# Side-chain edits in a nanobody directed at a Polaribacter HTH LytTR-type domain-containing protein

Target sequence: MLIVNDKLLRLKSEKINRIKEDEITLYSENKKENITIHINKLIYITIDGNYASFFIETGNGIKELILRNTLSNILKQIKNYPFIFRCHKSYIINSLFFDKITGNARGYSLKSNRIENKIPVSRSLHKVDLEKLLQK

Starting nanobody (VHH): QVQLQESGGGLVQAGGSLRLSCKASGITSRFINMTWYRQAPGKERELVALIDILGETNTVDSVKGRFTISRDNVQNTVYLEMNNLKPEDTAVYYCNAVALSTLEPYWGQGTQVTVSS

Here is the predicted structure of the unmutated complex.
């Protein structure tokens, strides 16, 4: 990235922050269905069988949208949003909504004040990295 | 001072194979997503394959069955095994990785793959 001057750098940073507010369209695996979501309203995605459930914050609570797909294919479609990532075989999270790590040596989970359930974390995600991320 | 360094590119005849590597240095964090992209002359950069922190992969249809992505979390390295190469695979291949501890994306400088007919 070339840094031209302070004003231009601020303008590029503002465009990057607007990515968090993007509206995106996600397609089912066979591409016959789609959903459109605001990235900054997505809290997490979970998988049950062949269906992914998207949990979306609204003004009046949490909305569930469903799409026939795998988490791997969904991740490919949202690759431009590094703050949204797979944390467990059954979960993709928007890390901006999560601020606490709970659990013990048998397993850790992430918590958000926007949902009641905890999201489990795979051992592939080192606790020390998650702690650094959340302490920001 | 985080650096991603691609290697393994070069000139190969159609039907041949290459193995690309991309090693991350200057950071101790695990990477959540590691991705290979490619860009042919006069075309936009396109996704080739992605591997997540759990090791689950996804490849685009045009290379499915010919290209395999893999990663080594100890060495912070991502690989692209390319088999049965075709002239249309000619491109600069770039790796991209996102550090878990910061969510910062990093890009390599690219490695040229040229497939002659």
């Amino acid at each position: 990235m070339l840094i031209v001057n302070d004003k231009l750098l601020r303008l590029k940073s503002e465009k990057i922050n607007r990515i968090k507010e993007d509206e995106i369209t996600l397609y089912s695996e066979n591409k016959k269905e789609n959903i459109t979501i605001h990235i900054n309203k997505l809290i997490y995605i979970t998988i049950d069988g062949n269906y992914a459930s998207f949990f979306i914050e609204t003004g009046n609570g949490i909305k569930e949208l469903i799409l026939r797909n795998t988490l791997s294919n969904i991740l490919k479609q949202i690759k431009n949003y590094p703050f949204i990532f797979r944390c467990h075989k059954s979960y993709i999270i928007n890390s901006l909504f999560f601020d606490k790590i709970t659990g013990n040596a048998r397993g850790y989970s992430l918590k958000s004040n926007r949902i009641e359930n905890k999201i489990p974390v795979s051992r592939s995600l080192h606790k020390v990295d998650l702690e650094k991320l959340l302490q920001k | 001072q985080v650096q991603l360094q691609e290697s393994g590119g070069g000139l190969v005849q159609a039907g041949g194979s290459l193995r690309l590597s991309c090693k991350a240095s200057g950071i101790t964090s695990r990477f959540i997503n590691m991705t290979w992209y490619r860009q042919a002359p006069g075309k936009e950069r396109e996704l080739v394959a992605l591997i997540d922190i759990l090791g689950e992969t996804n490849t685009v249809d045009s290379v499915k069955g010919r290209f395999t992505i893999s990663r080594d979390n100890v060495q912070n390295t991502v690989y692209l095994e390319m088999n049965n190469l075709k002239p249309e695979d000619t491109a600069v291949y770039y790796c991209n990785a996102v550090a878990l501890s910061t969510l910062e994306p990093y890009w390599g400088q690219g490695t040229q793959v040229t497939v002659s007919s």

The target site comprised nonpolar residues (Leu75, Pro82, Phe83, Phe85, Leu125, Leu130, Leu133), basic residues (Lys76, Lys79, Arg86, Lys89) and a loop bearing Ser124 and His126. All structures and binding effects described here were predicted computationally, not measured. Numbering is sequential along each chain rather than by an antibody scheme. Each variant was made from, and compared with, the best nanobody so far, termed the working design.

## 1. N33A+L103P

This variant scored far below the starting design. Leu103 in CDR3 had rested against target Phe83, Phe85 and Leu133, whereas Asn33 in CDR1 only grazed the target. Proline may have disrupted that hydrophobic contact, but the variant could not be reliably placed.

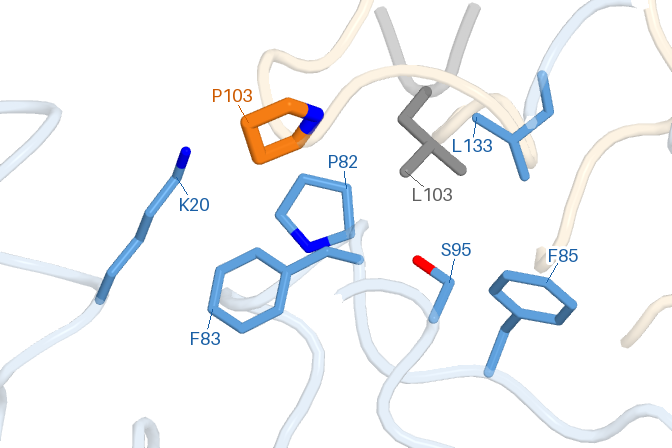
L103P overlaid on the earlier pose near target Phe83, Phe85 and Leu133, with the old side chain gray, the new orange and target residues blue. The close-ups each come from a single predicted structure, whose polar contacts are dashed; the text goes by what most predictions agree on, which may be fewer bonds.

## 2. R30Q+V98I

The pair was predicted to stabilize the complex and became the working design. Arg30 in CDR1 had hydrogen-bonded to target His126 and the Ser124 backbone. Gln30 bonded to the backbones of both and also contacted Leu125, suggesting that a neutral amide suited this loop. Ile98 in CDR3 retained valine's contact with target Pro82.

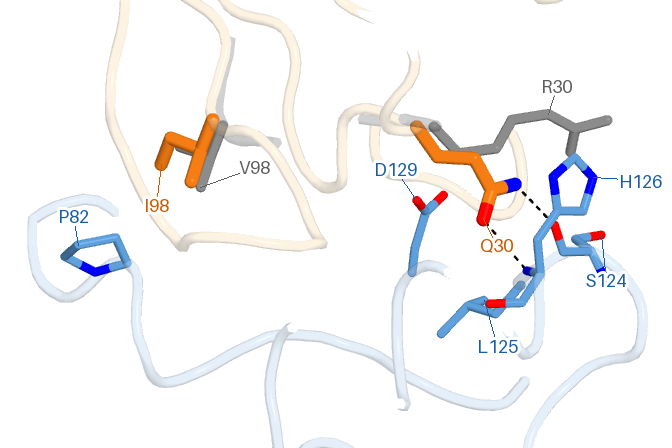
R30Q and V98I with target Pro82, Ser124, Leu125 and His126.

## 3. L54Y+T59Y+S101K

The variant was inferior by the score. In CDR2, Tyr54 added target Ser122 to leucine's contacts and Tyr59 gained a backbone hydrogen bond to target Lys76. However, Lys101 in CDR3 lacked serine's backbone bond to target Leu133, and binder Lys64 approached the like-charged Lys76. Either could have offset the gains.

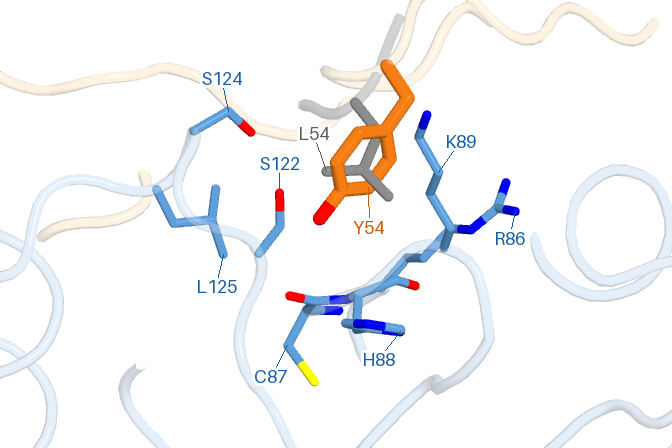
L54Y beside target Arg86, His88, Lys89 and Ser122.

## 4. T57I+S101N

The score was essentially unchanged, and the working design stayed. Asn101 preserved serine's contacts with target Asp129, Lys132 and Leu133. Thr57 in CDR2 had only brushed target Ser72, so isoleucine's lack of a steady contact probably cost little.

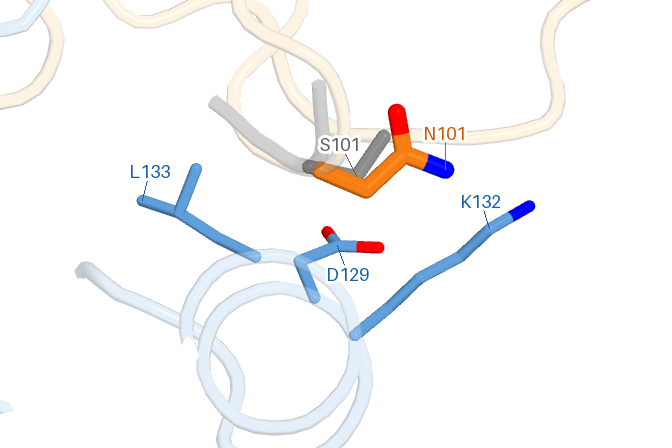
S101N near target Asp129, Lys132 and Leu133.

## 5. T102E+L103V

The modelled interface deteriorated. Both CDR3 residues at position 102 made only marginal contact. Val103 met target Lys12 instead of the hydrophobic patch around Phe85, and binder Ser101 lost its bond to target Leu133. Valine may have been too short to hold the loop there.

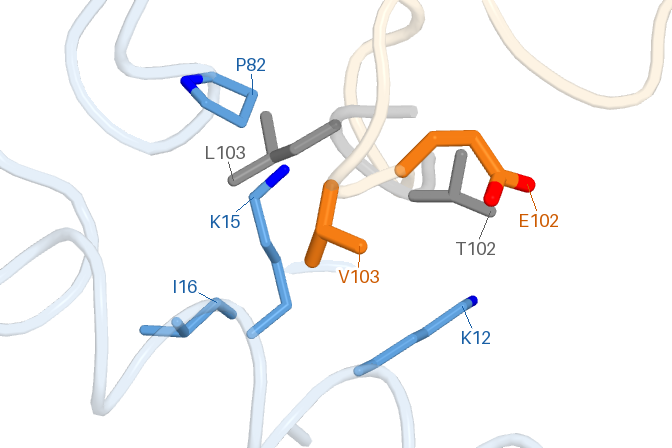
L103V and T102E near target Lys12 and Pro82, with the old binder overlaid on the new pose.

## 6. D52R+I53L

This CDR2 pair scored level with the working design and was not retained. Arg52 exchanged aspartate's salt bridge with target Arg86 for a hydrogen bond to the Leu75 backbone. Binder Glu56 took over the bridge, perhaps compensating for the charge reversal. Leu53, like isoleucine, contacted target Leu125.

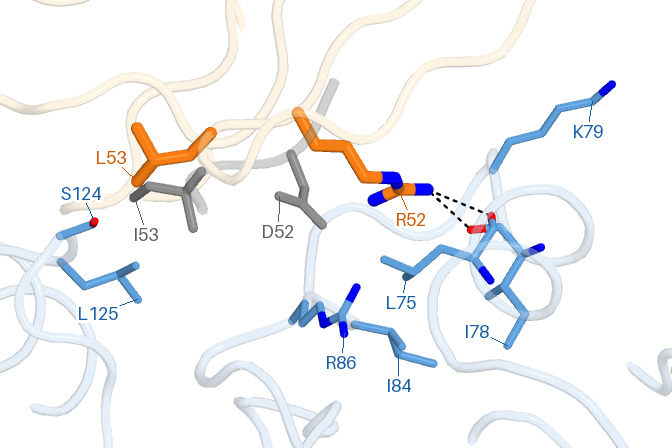
D52R and I53L with target Leu75, Arg86 and Leu125.

## 7. N33L+E56D+P105A

The variant scored above the working design and replaced it. Glu56 had merely lain against target Arg86, whereas the shorter Asp56 formed a salt bridge with it. Binder Asn58 also gained a hydrogen bond to target Ser72. Leu33 and Ala105 made little or no contact, so the bridge was a plausible cause, although it was not tested alone.

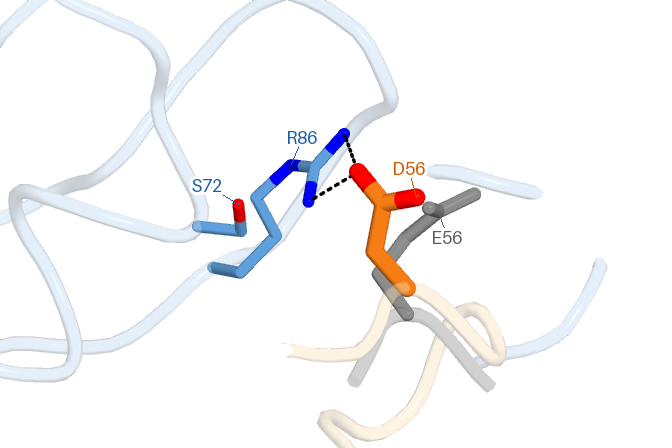
E56D beside target Ser72 and Arg86.

## 8. D56W+T59S+L100P

These edits were predicted to destabilize the complex severely. Trp56 lay against target Arg86 and Lys89 but could not supply a salt bridge. In CDR3, Pro100 gave up leucine's contacts with target Phe85, Leu125 and Leu130. A new backbone bond from Ser59 to target Lys76 apparently did not make up for these losses.

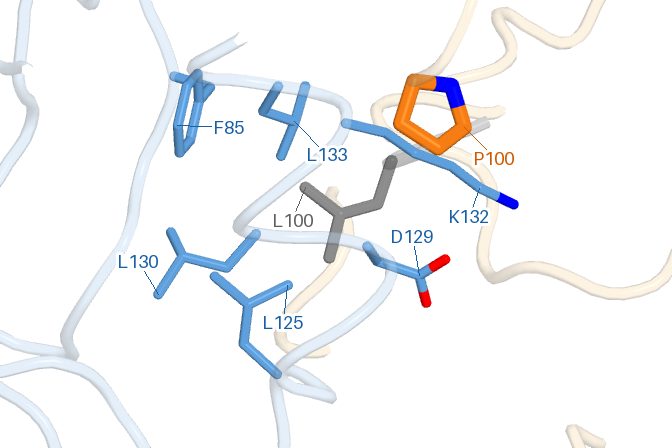
L100P near target Phe85, Leu125, Leu130 and Leu133.

## 9. I32V+L54I

The modelled interface improved, and both edits were carried forward. Val32 in CDR1 still contacted target Phe85, and Ile54 kept leucine's partners, target Arg86, His88 and Lys89. The unchanged contacts did not explain the gain, though a subtler fit of shape was possible.

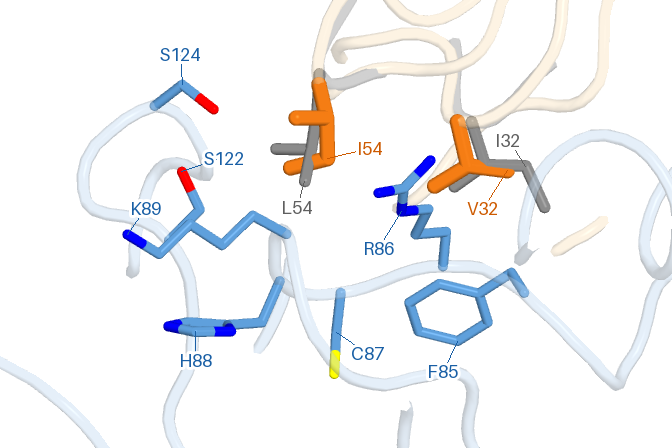
L54I and I32V with target Phe85, Arg86, His88 and Lys89.

## 10. I54F+N58G

The variant was about as likely to bind, by the model, and was set aside. Phe54 lost target Lys89 but reached Cys87, Ser122 and Leu125. Gly58 in CDR2 surrendered asparagine's hydrogen bonds to target Ser72 and Lys76. The wider aromatic contact may have balanced that loss.

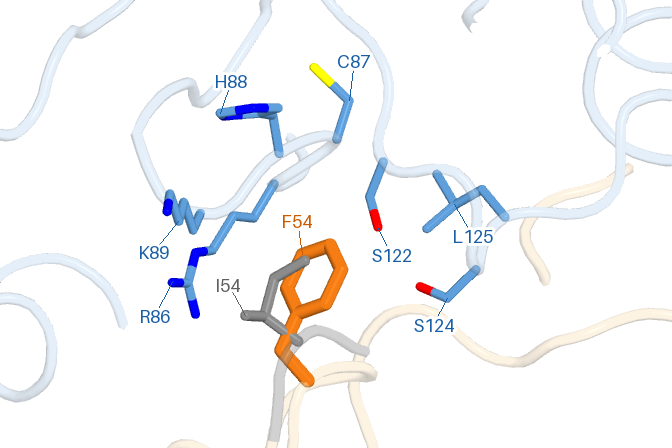
I54F among target Arg86, Cys87, His88, Ser122 and Leu125.

## 11. L50K+L103K

The double edit was greatly inferior by the score. Lys50 in CDR2 traded leucine's contact with target Lys76 for hydrogen bonds nearby, while framework Tyr37 and Leu47 lost their contacts with target Lys76 and Lys79. Lys103 bonded to the target Leu133 backbone but left Phe83 and Phe85. New polar bonds seemed a poor substitute for nonpolar packing.

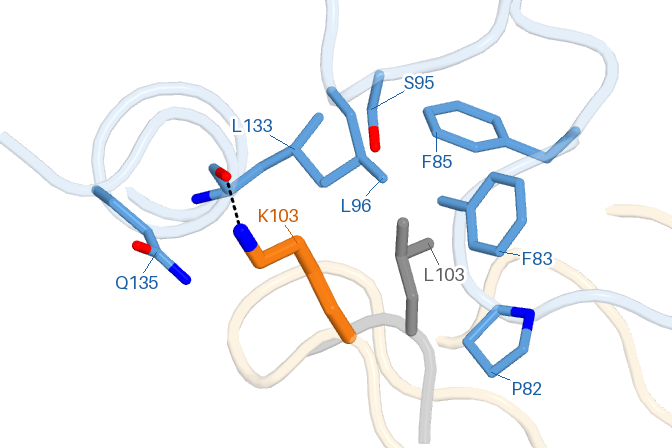
L103K near target Phe83, Phe85 and Leu133.

## 12. V32L+L50H

This variant was less likely to bind, by the model. Leu32 maintained the contact with target Phe85, but His50 had no steady partner. Binder Tyr37 and Leu47 again disengaged from the target lysines, suggesting that Leu50 helped seat this edge of the interface.

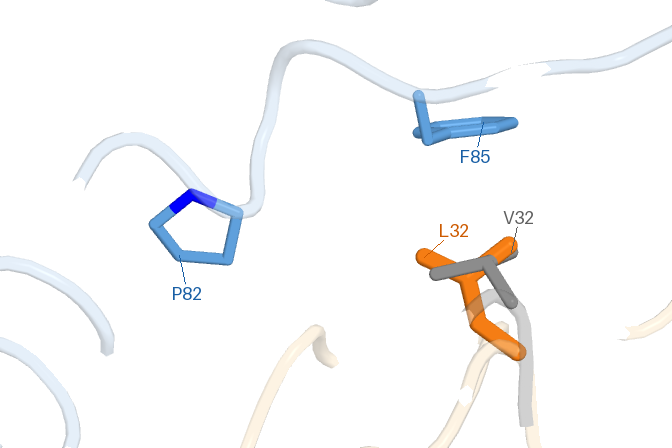
V32L beside target Pro82 and Phe85.

## 13. Q30N+D56N

The modelled interface deteriorated sharply. Asn30, one methylene shorter than glutamine, still bonded to target His126 but lost Ser124 and Leu125. Neutral Asn56 forfeited the salt bridge with target Arg86. Reach at one position and charge at the other may both have mattered.

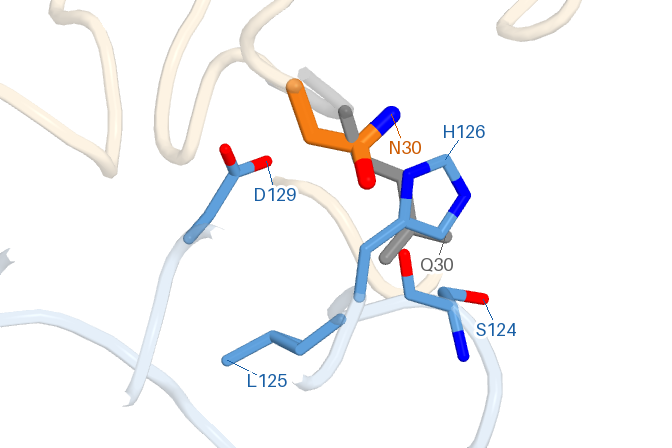
Q30N with target Ser124, Leu125, His126 and Asp129.

## 14. L50A+L103F

The pair scored far below the working design. Ala50 no longer reached target Lys76, and the framework contacts with Lys76 and Lys79 disappeared. Phe103 kept target Phe83 and Leu133 but exchanged Phe85 for Pro82. Hydrophobicity alone therefore seemed insufficient at one or both positions.

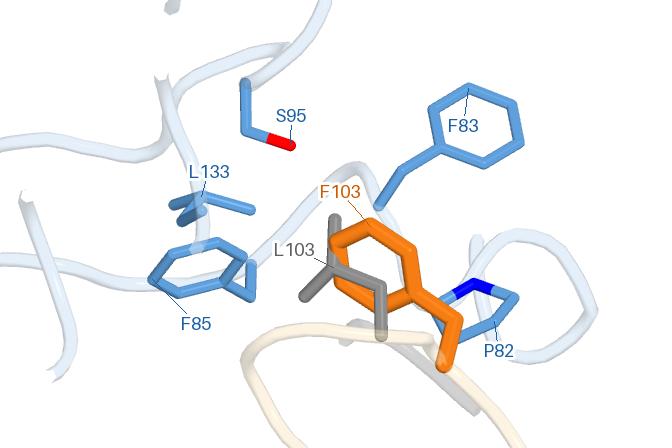
L103F among target Pro82, Phe83, Phe85 and Leu133.

## 15. S29T+L100W

The variant was much less likely to bind, by the model. Thr29 in CDR1, like serine, only skimmed target Asp129. Trp100 retained all of leucine's partners and added target Leu133 and a hydrogen bond to the His126 backbone. However, binder Gln30 and Ser101 lost their backbone bonds to the target, suggesting that the bulky ring displaced its neighbors.

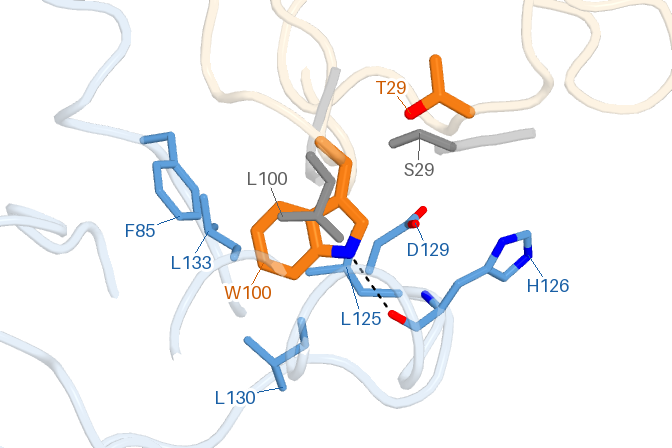
L100W and S29T with target Phe85, Leu125, His126, Asp129 and Leu130.

## 16. S29T+D52N+L100I

A large destabilization of the complex was predicted. Thr29 gained a hydrogen bond to target Asp129, but Asn52 lost the salt bridge with Arg86. Ile100 missed target Phe85, Leu125 and Leu130, and binder Leu103 also left Phe85. Isoleucine's branching near the backbone may have fitted this pocket poorly.

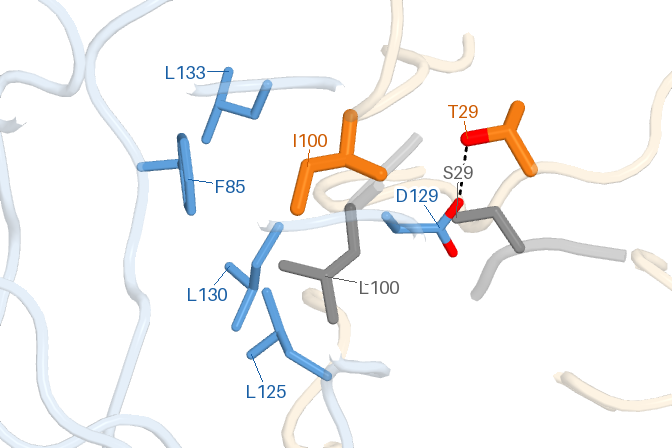
L100I and S29T near target Phe85, Leu125, Asp129 and Leu130.

## 17. I53Y+L103R

This variant was markedly inferior by the score. Ile53 had contacted target Leu125, and Leu103 the patch around Phe85. A bulky ring or a charge could have disturbed these nonpolar contacts, but the predicted arrangement was too uncertain to tell.

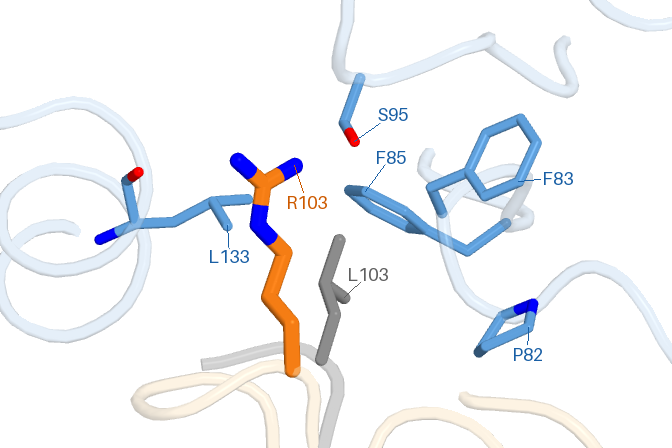
L103R overlaid on the earlier pose near target Phe83, Phe85 and Leu133.

## 18. L50Y+S101L+L103P

The three edits scored well below the working design, by a large margin. The binder shifted, and Pro103 met target Lys15 and Pro82 instead of leucine's hydrophobic partners. Leu101 lacked serine's backbone bond to target Leu133. Tyr50 contacted target Ser72 and Lys76, but the framework lost Lys79. Disruption of CDR3 plausibly contributed to the shift.

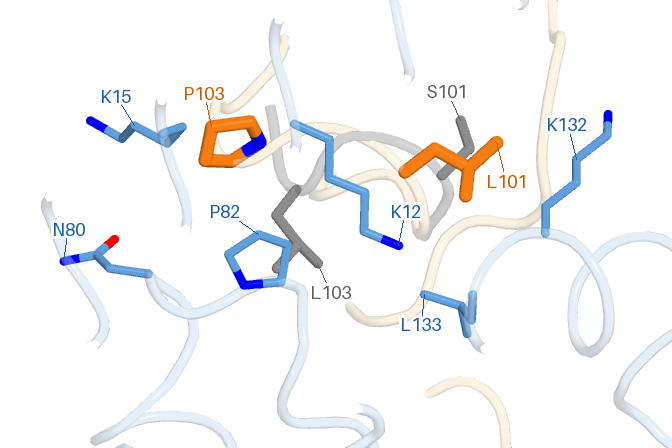
L103P and S101L near target Lys15, Pro82, Lys132 and Leu133, with the old binder overlaid on the new pose.

## Final design and preferences of the site

Variant 9 was the best overall, carrying R30Q+I32V+N33L+L54I+E56D+V98I+P105A. It scored far above the starting design, and its interface was predicted with confidence.

Final sequence: QVQLQESGGGLVQAGGSLRLSCKASGITSQFVLMTWYRQAPGKERELVALIDIIGDTNTVDSVKGRFTISRDNVQNTVYLEMNNLKPEDTAVYYCNAIALSTLEAYWGQGTQVTVSS

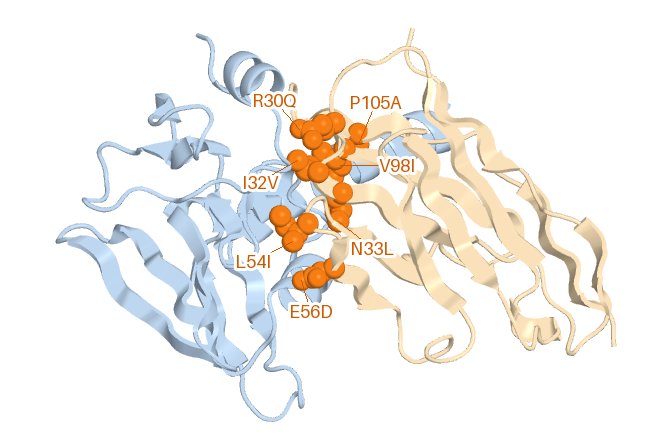
The final complex, with the target pale blue, the binder pale orange and side chains that differ from the start as orange spheres.

Because edits were always combined, preferences at individual positions remained inferences. The predictions favored leucine at binder positions 100 and 103, covering the hydrophobic surface around target Phe85 together with Val32. They also favored Leu50, with framework Tyr37 and Leu47, against target Lys76 and Lys79. Every variant that replaced Leu50, Leu100 or Leu103 scored lower, even with another hydrophobic residue.

Among polar contacts, the predictions favored Gln30 for reaching the backbone of target Ser124 and His126, and acidic side chains facing target Arg86, supplied by Asp52 and Asp56. Binder position 54 suited isoleucine, and position 101 a small polar residue that preserved the backbone bond to target Leu133. The changes to avoid, by the model, were proline, charge or extra bulk in place of the CDR3 leucines, and loss of a salt bridge to Arg86 without a replacement.